A phenylalanine on one helix of the target, a beta-lactamase-inhibitor-like PepSY-like domain-containing protein from an Ignavibacteriales bacterium, marks a largely nonpolar site between that helix and neighbouring strands. The starting design is a 72-residue helical minibinder. All structures here are computed, and every judgement of binding is likewise a prediction, not a measurement.

Target sequence: MNKLIIAFILLLGSTFGQEQMLTLAKIDLKLGTDKEAVLDILDKSLYVEEDYNDEHLFSIWDSDKKSYLYGAIKFNDLKKLTSIDKNWGTSVNDSHSQIFEQIIQLLDNYKNSGEIKVETQEIFEPNYKAKKLSFIQGKKTIELSIVGSRIILKELLTDSD

Starting binder: MTEKEIKELIEQAEEKESLTTFDMIVDLVKAVKAKIDNGEDPDLDYIKRKLKVFRSDDKKAYKNIKEFIDSL

A model of the two together, with the target as the first chain:
């Protein structure tokens, strides 16, 4: 994983704990916002693509060349934003101390904000094997997953409804 | 040895290291959460300082991190 992605993740760690909002590519997204307003804002500077299988799900890319995936968003049947999935980047193997520091910083950010739930999960699918570690507090989940040699860090903000 | 075979060996080694790192992170998180659940101070600043000391990029750093986590 390159140092620019790691530095970006560390810089954004100070915004953890905002329960209703996540920032994707310098655009603040708030749960409950109308679909048209969300897409209008995102379409100004990013490439937003409707999922092939789920009309409520949209991926958010840097451009139509799809060089970087910023994350994904989902709307409910009332066309309100209910889920924001923020991609924080990937690591291959050279960030051992940095990954530990990131995790400790995340735990420190959450330790006094309420109950923290920690879950682990293994996924075995025909063409997909992964392990996941999740920190859950309220509507927010920090998800660390490993797929092959890649450690992937994501932040999810989801309305339970 | 072919380029393909060398690439496969590198990928296998990287997967093993990444799995080991992931498993150690799981152990660290569980140890910290157990302290929080028991009303104990997890002393996250101390843990952060110890992990920074171990960040040299040799094989000793890996072993030292595991031993430290197991001691928590």
């Amino acid at each position: 994983m390159n140092k620019l992605i790691i530095a970006f993740i560390l810089l954004l760690g100070s915004t953890f704990g905002q329960e209703q909002m996540l920032t994707l590519a310098k655009i603040d997204l708030k749960l409950g916002t109308d679909k048209e307003a969300v897409l209008d804002i995102l379409d100004k500077s990013l490439y937003v693509e409707e999922d092939y299988n789920d009309e409520h799900l949209f991926s958010i890319w840097d451009s139509d060349k799809k060089s970087y995936l910023y994350g994904a968003i989902k709307f409910n049947d009332l066309k309100k934003l209910t889920s924001i999935d923020k991609n924080w980047g990937t690591s291959v193997n050279d960030s051992h101390s940095q990954i530990f520091e990131q995790i400790i910083q995340l735990l420190d950010n959450y330790k006094n904000s309420g109950e923290i739930k920690v879950e682990t999960q293994e996924i075995f699918e025909p063409n997909y094997k992964a392990k996941k570690l999740s920190f859950i507090q309220g509507k927010k989940t920090i998800e660390l997953s490993i797929v092959g040699s890649r450690i992937i860090l994501k932040e999810l903000l989801t309305d339970s409804d | 040895m072919t380029e393909k075979e060398i690439k496969e060996l590198i990928e296998q080694a990287e997967e093993k290291e990444s799995l080991t790192t992931f498993d150690m992170i799981v152990d660290l998180v569980k140890a910290v959460k157990a302290k929080i659940d028991n009303g104990e101070d997890p002393d996250l600043d101390y843990i952060k300082r110890k992990l920074k000391v171990f960040r040299s990029d040799d094989k000793k750093a890996y072993k030292n991190i595991k031993e430290f986590i197991d001691s928590l």

The binder's first helix lies along the site. Its T21, M24, I25 and L28 gather around that phenylalanine, the target's F100, while its F22 rests on the strands and its D23 pairs with the target's K131. The second helix covers the target's I104. Mutations are always in the binder, and residues numbered above 72 always belong to the target. Each round modifies the running best, and its mutations are carried forward only if they improve the prediction.

## Round 1: E14N + L44K

The predicted effect of E14N + L44K is strongly negative. E14 only grazes the target's N93 and S149, whereas L44 lies against I104, L107 and D108. The variant has no reliable docked position, so its contacts cannot be read. A charge replacing leucine on a mostly nonpolar patch is a plausible cause.

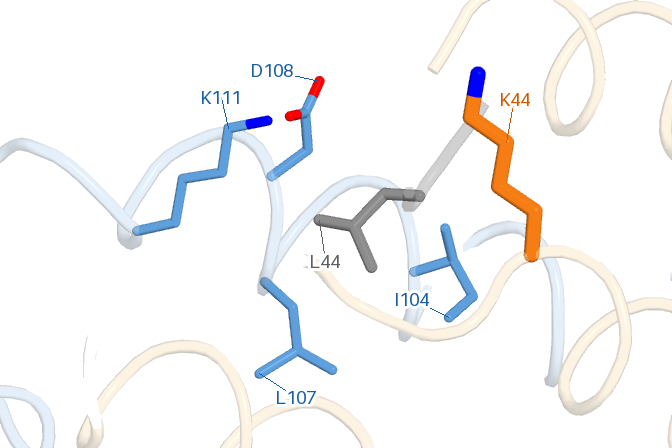
L44K overlaid on the earlier pose near target I104, L107, D108 and K111, with the old side chain gray, the new one orange and target residues blue. Each close-up shows one of several predicted models, with close polar atoms joined by dashes; the text follows the consensus of the predictions, so the two can differ.

## Round 2: E15Q + L19F

E15Q + L19F is predicted to be harmless but no improvement. Q15 keeps the target's G148 and lets go of S149. F19 retains leucine's contacts with K131 and I146 and extends to F124, K129 and A130. Meanwhile the binder's F22 loses L144 and S145, which may offset the wider reach. The starting design stays.

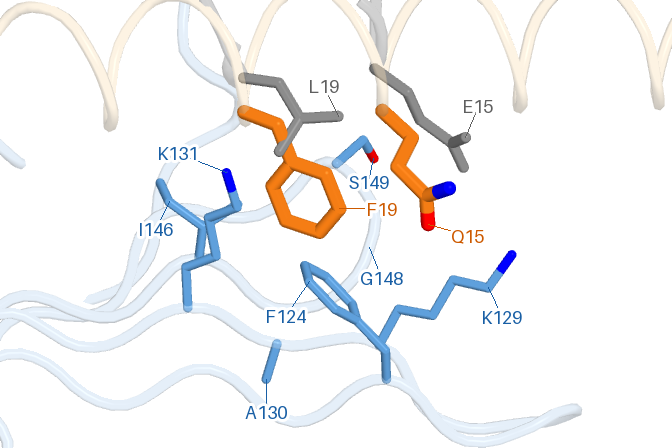
L19F and E15Q beside target F124, K129, K131, I146, G148 and S149.

## Round 3: I25V + K48R

With I25V + K48R, the design is expected to be a stronger binder. The smaller valine gives up the target's I99 but still meets F100, I103 and L144. Arginine stays against I104 and exchanges lysine's hydrogen bond to Q105 for a salt bridge with E101. That charge pairing may explain the gain, though neither mutation is tested alone. Both enter the running best.

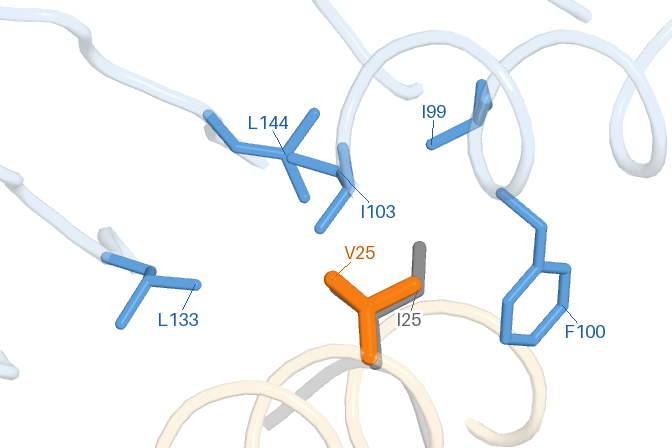
I25V among target I99, F100, I103, L133 and L144.

## Round 4: L19Y + L44I

L19Y + L44I scores below the running best in the prediction. Tyrosine touches the same target residues as leucine, K131 and I146. I44 keeps D108 but loses L107, and the binder's L28 slips from F100 to I104. Isoleucine branches closer to the backbone than leucine and may fit this nonpolar patch less well.

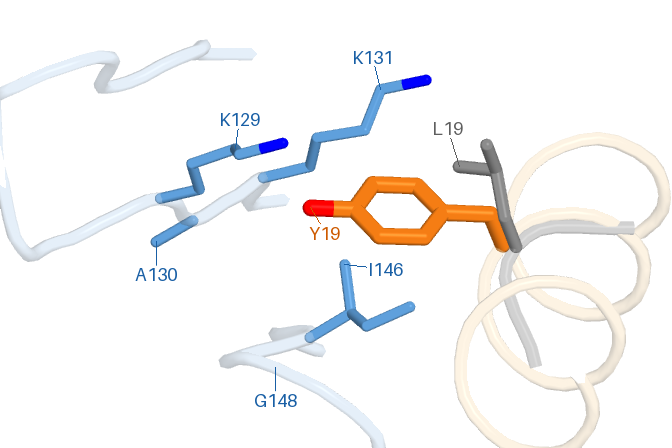
L19Y near target K129, A130, K131, I146 and G148.

## Round 5: E14Q + V26P

E14Q + V26P is predicted to be very harmful. Position 14 remains at the fringe, while position 26 moves from the target's L133 to T120. The binder's S18 also loses its hydrogen bond to the backbone of S149. Proline cannot donate a backbone hydrogen bond, so it probably distorts the main binding helix.

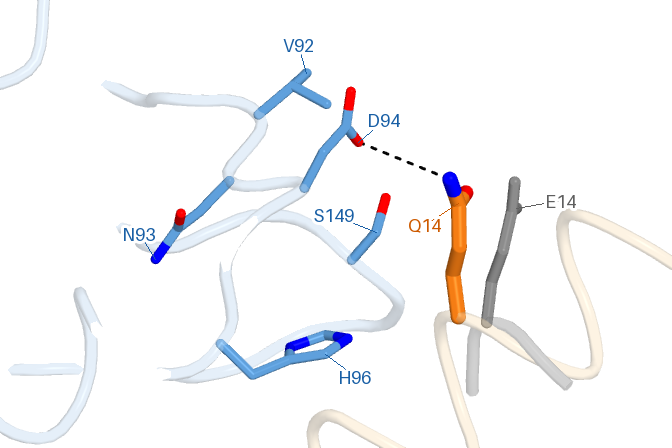
E14Q near target V92, N93, H96 and S149.

## Round 6: L19M + F22D

After L19M + F22D, a much weaker binder is expected. Previously L19 touches the target's K131 and I146, and F22 spreads across K131, K132, L144, S145 and I146. Now the model finds no dependable placement. A short, charged aspartate is likely a poor substitute for a ring covering so much strand surface.

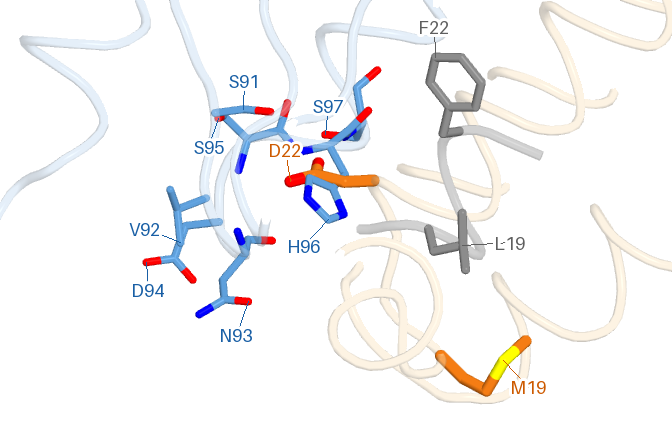
F22D and L19M overlaid on the earlier pose, with target N93, D94, H96 and S97.

## Round 7: F22A + V29I

F22A + V29I scores far below the running best in the prediction. Of the phenylalanine's partners, alanine reaches only the target's I146. I29 keeps L107 and L133 and adds I103, but loses V118 and F135. As position 22 is uncharged this time, the result suggests that the ring's bulk matters, although V29I may contribute.

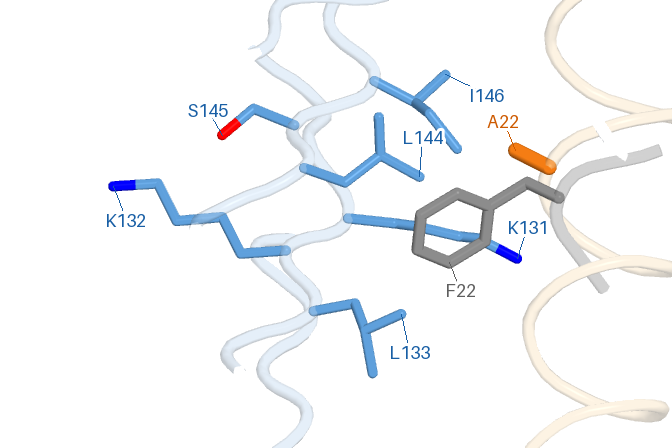
F22A facing target K131, K132, L133, L144, S145 and I146.

## Round 8: F22N + L28Y

For F22N + L28Y, the predicted effect is sharply negative. The binder docks differently, with N22 hydrogen bonding to the target's backbone at K111, G114 and I116, away from the strand surface that F22 covers. Y28 finds no stable partner, whereas L28 rests on F100. The new polar bonds apparently cannot replace the original nonpolar fit.

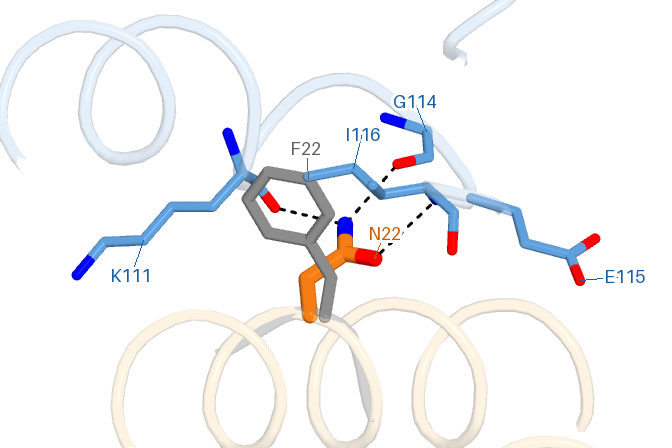
F22N near target K111, G114, E115 and I116, with the old binder overlaid on the new pose.

## Round 9: K33W + R48I

K33W + R48I is expected to make a far weaker binder. Tryptophan expands lysine's contact with the target's V118 to include L107, Y110, I116 and F135. Isoleucine keeps I104 but forfeits the salt bridge to E101, and the binder's S18 and T21 both leave I151. The lost charge pair may be responsible, or the large ring may displace the helix.

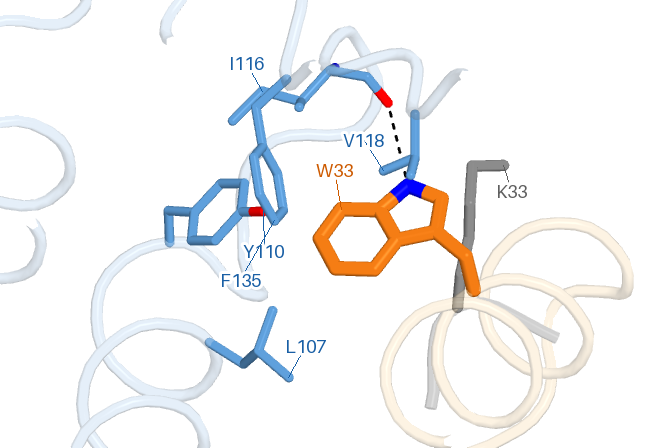
W33 from K33W against target L107, Y110, I116, V118 and F135.

## Round 10: M24V + V32L

The pair M24V + V32L is predicted to be highly harmful. Position 24 still touches the target's F100, and position 32 still touches L107, so the direct contacts do not explain the drop. Elsewhere, the binder loop carrying F54 and S56 loses H96, which may reflect a shifted fit.

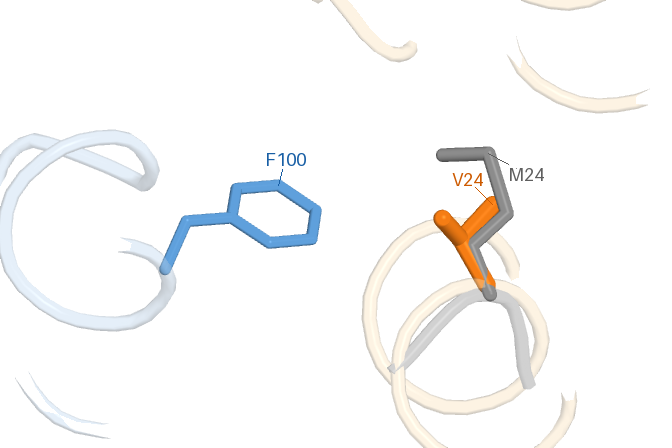
M24V beside target F100.

## Round 11: E15R + L28E

The prediction for E15R + L28E falls far below the running best. Before the change, E15 sits by the target's G148 and S149, and L28 on F100. Afterwards no pose is trustworthy. Burying glutamate against an aromatic ring would be costly, though the charge reversal at position 15 could also matter.

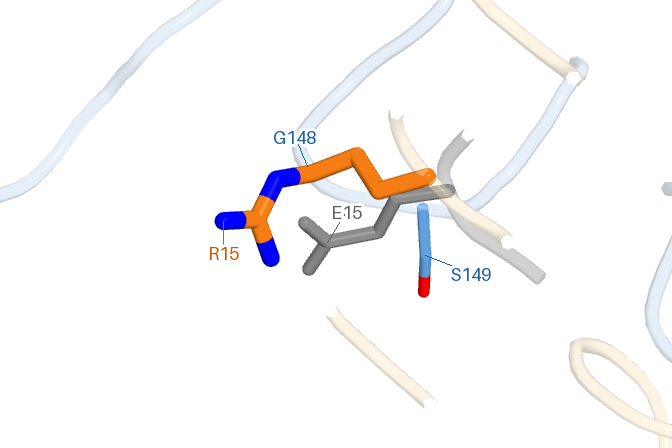
E15R near target G148 and S149.

## Round 12: S18I + V32Y

A large negative effect is predicted for S18I + V32Y. Isoleucine adds contact with the target's H96 and I146, but its side chain cannot replace serine's hydrogen bond to the S149 backbone. Y32 keeps L107, bonds to its backbone and reaches K111 and F135. The binder's L28 comes off F100, suggesting that the extra bulk unseats the helix.

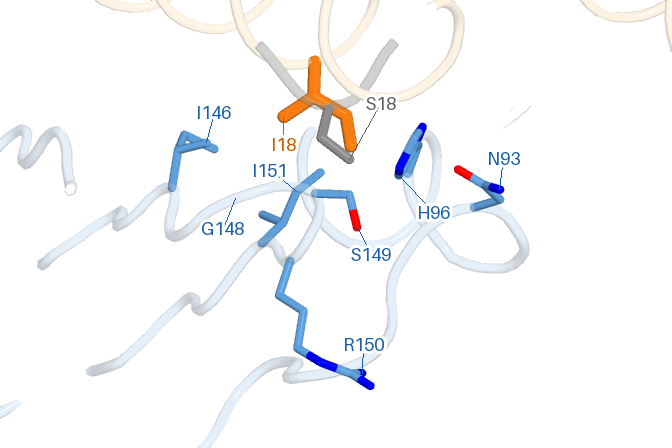
S18I among target H96, I146, G148, S149 and I151.

## Round 13: S18A + R48K

S18A + R48K is expected to give a weaker binder. Alanine still touches the target's S149 and I151, but the hydrogen bond to S149 is gone. Lysine returns to Q105, abandoning the E101 salt bridge, and the binder's T21 loses its bond to H96. Any of these polar losses could contribute.

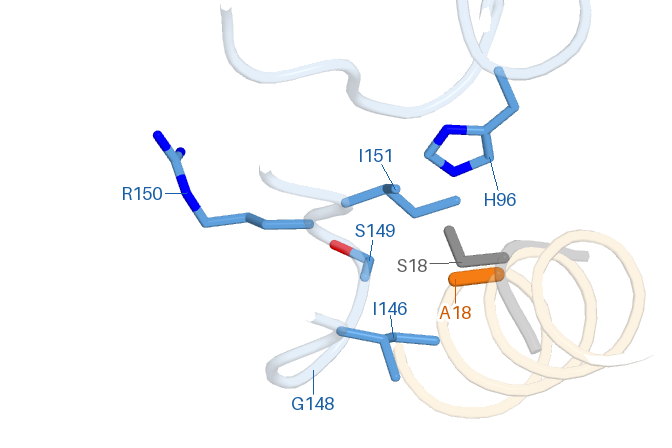
S18A near target H96, I146, S149 and I151.

## Round 14: S18N + K33V

S18N + K33V is predicted to be helpful. Asparagine preserves the hydrogen bond to the target's S149 backbone and adds another to H96, as its amide can both donate and accept. V33 settles on Y110 in place of V118, and the binder's D41 gains a salt bridge with K111. Either mutation could supply the benefit, and both join the running best.

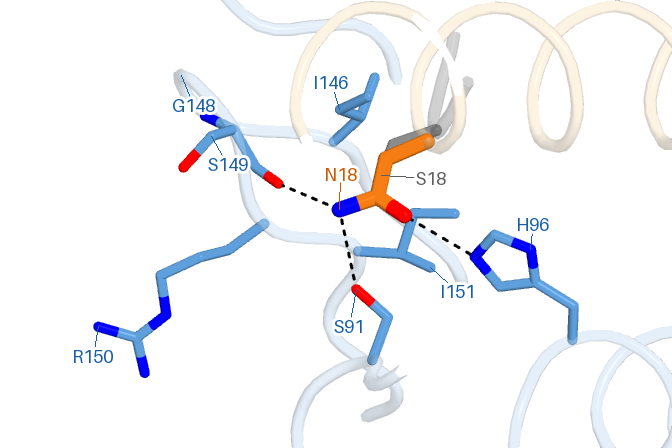
S18N among target H96, I146, G148, S149 and I151.

## Round 15: E14Q + E67D

The predicted effect of E14Q + E67D is neutral. Neither original residue holds a lasting contact; Q14 merely brushes the target's N93, and D67 stays clear. The binder's D41 loses its salt bridge to K111 at no evident cost. Tolerance of E14Q here points to proline as the problem in round 5. Neither mutation is kept.

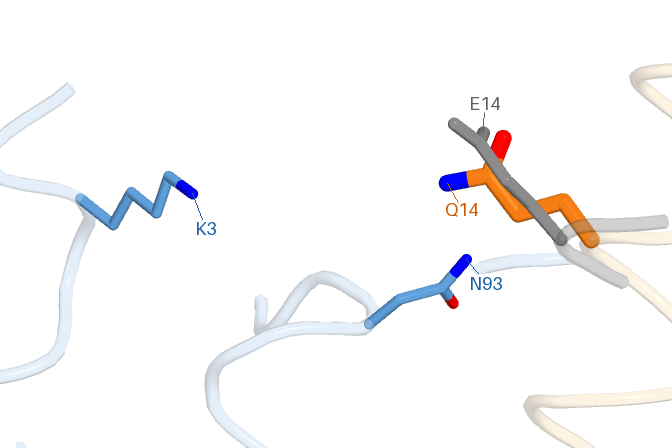
E14Q near target K3 and N93.

## Round 16: K30I + R48P

In the prediction, K30I + R48P scores below the running best. Position 30 loses only a faint touch on the target's T120. Proline gives up arginine's contacts with E101 and I104, and the binder's L44 leaves L107 and D108. Its K60 now pairs with E101, but this apparently cannot make up for a disturbed second helix.

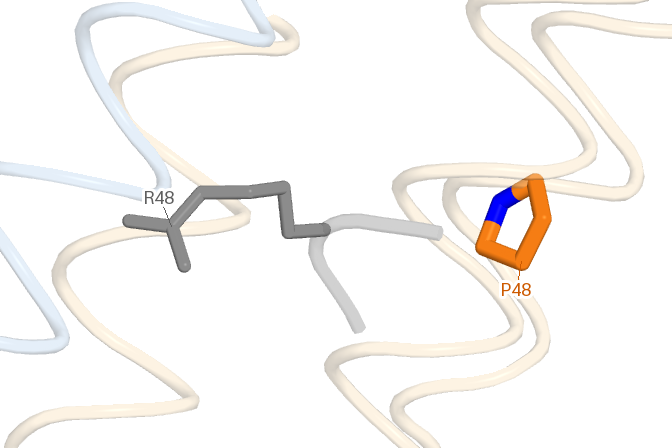
R48P with the old binder overlaid on the new pose and no target residue close enough to draw.

## Round 17: E14D + L19I

E14D + L19I is predicted to be harmless, scoring level with the running best. D14 gains a hydrogen bond to the target's N93, while I19 keeps I146 and releases K131. These small changes at the edge may cancel or may simply matter little. The running best stands.

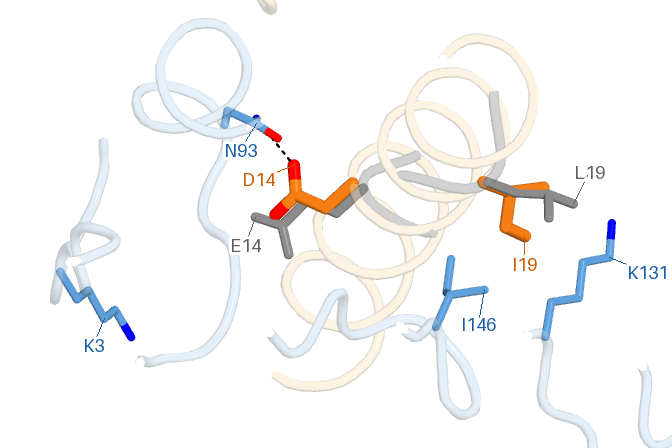
L19I and E14D with target K3, N93, K131 and I146.

## What the target asks of a binder

The best design overall comes from round 14 and carries S18N + I25V + K33V + K48R. It is expected to be a much stronger binder than the start, and its interface is modelled with confidence.

Final binder: MTEKEIKELIEQAEEKENLTTFDMVVDLVKAVVAKIDNGEDPDLDYIRRKLKVFRSDDKKAYKNIKEFIDSL

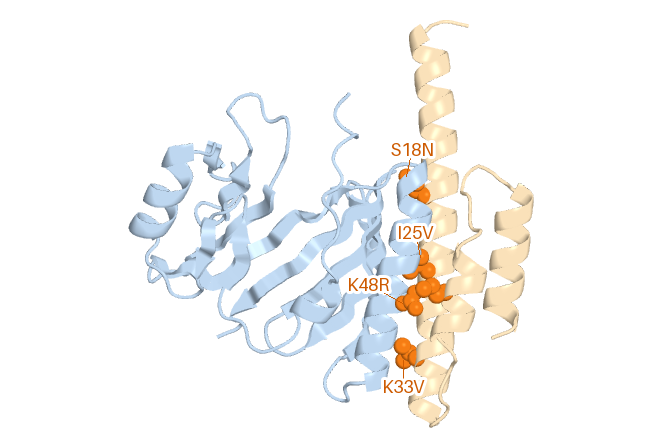
The final complex, with the target pale blue, the binder pale orange and side chains that differ from the start as orange spheres.

Because mutations come in pairs, preferences at single positions remain inferences. The predictions favor a nonpolar centre on the binder: phenylalanine at 22 across the target's strands, valine at 25 and leucine at 28 on F100, and leucine at 44 on L107. Compact valines at 29, 32 and 33 suit the surface around L107 and Y110.

Around that centre they favor well-placed polar groups. Asparagine at binder position 18 links the target's H96 and S149, T21 also bonds to H96, D23 pairs with K131, and arginine at 48 pairs with E101. Positions 14 and 67 appear tolerant of conservative changes, and 19 accepts phenylalanine or isoleucine without gain.

The predictions disfavor small or polar replacements for F22, charges at 28 or 44, nonpolar residues at 18, and proline within the binding helices. Large aromatic residues at 32 or 33 add contacts, yet appear only in designs predicted to bind far more weakly.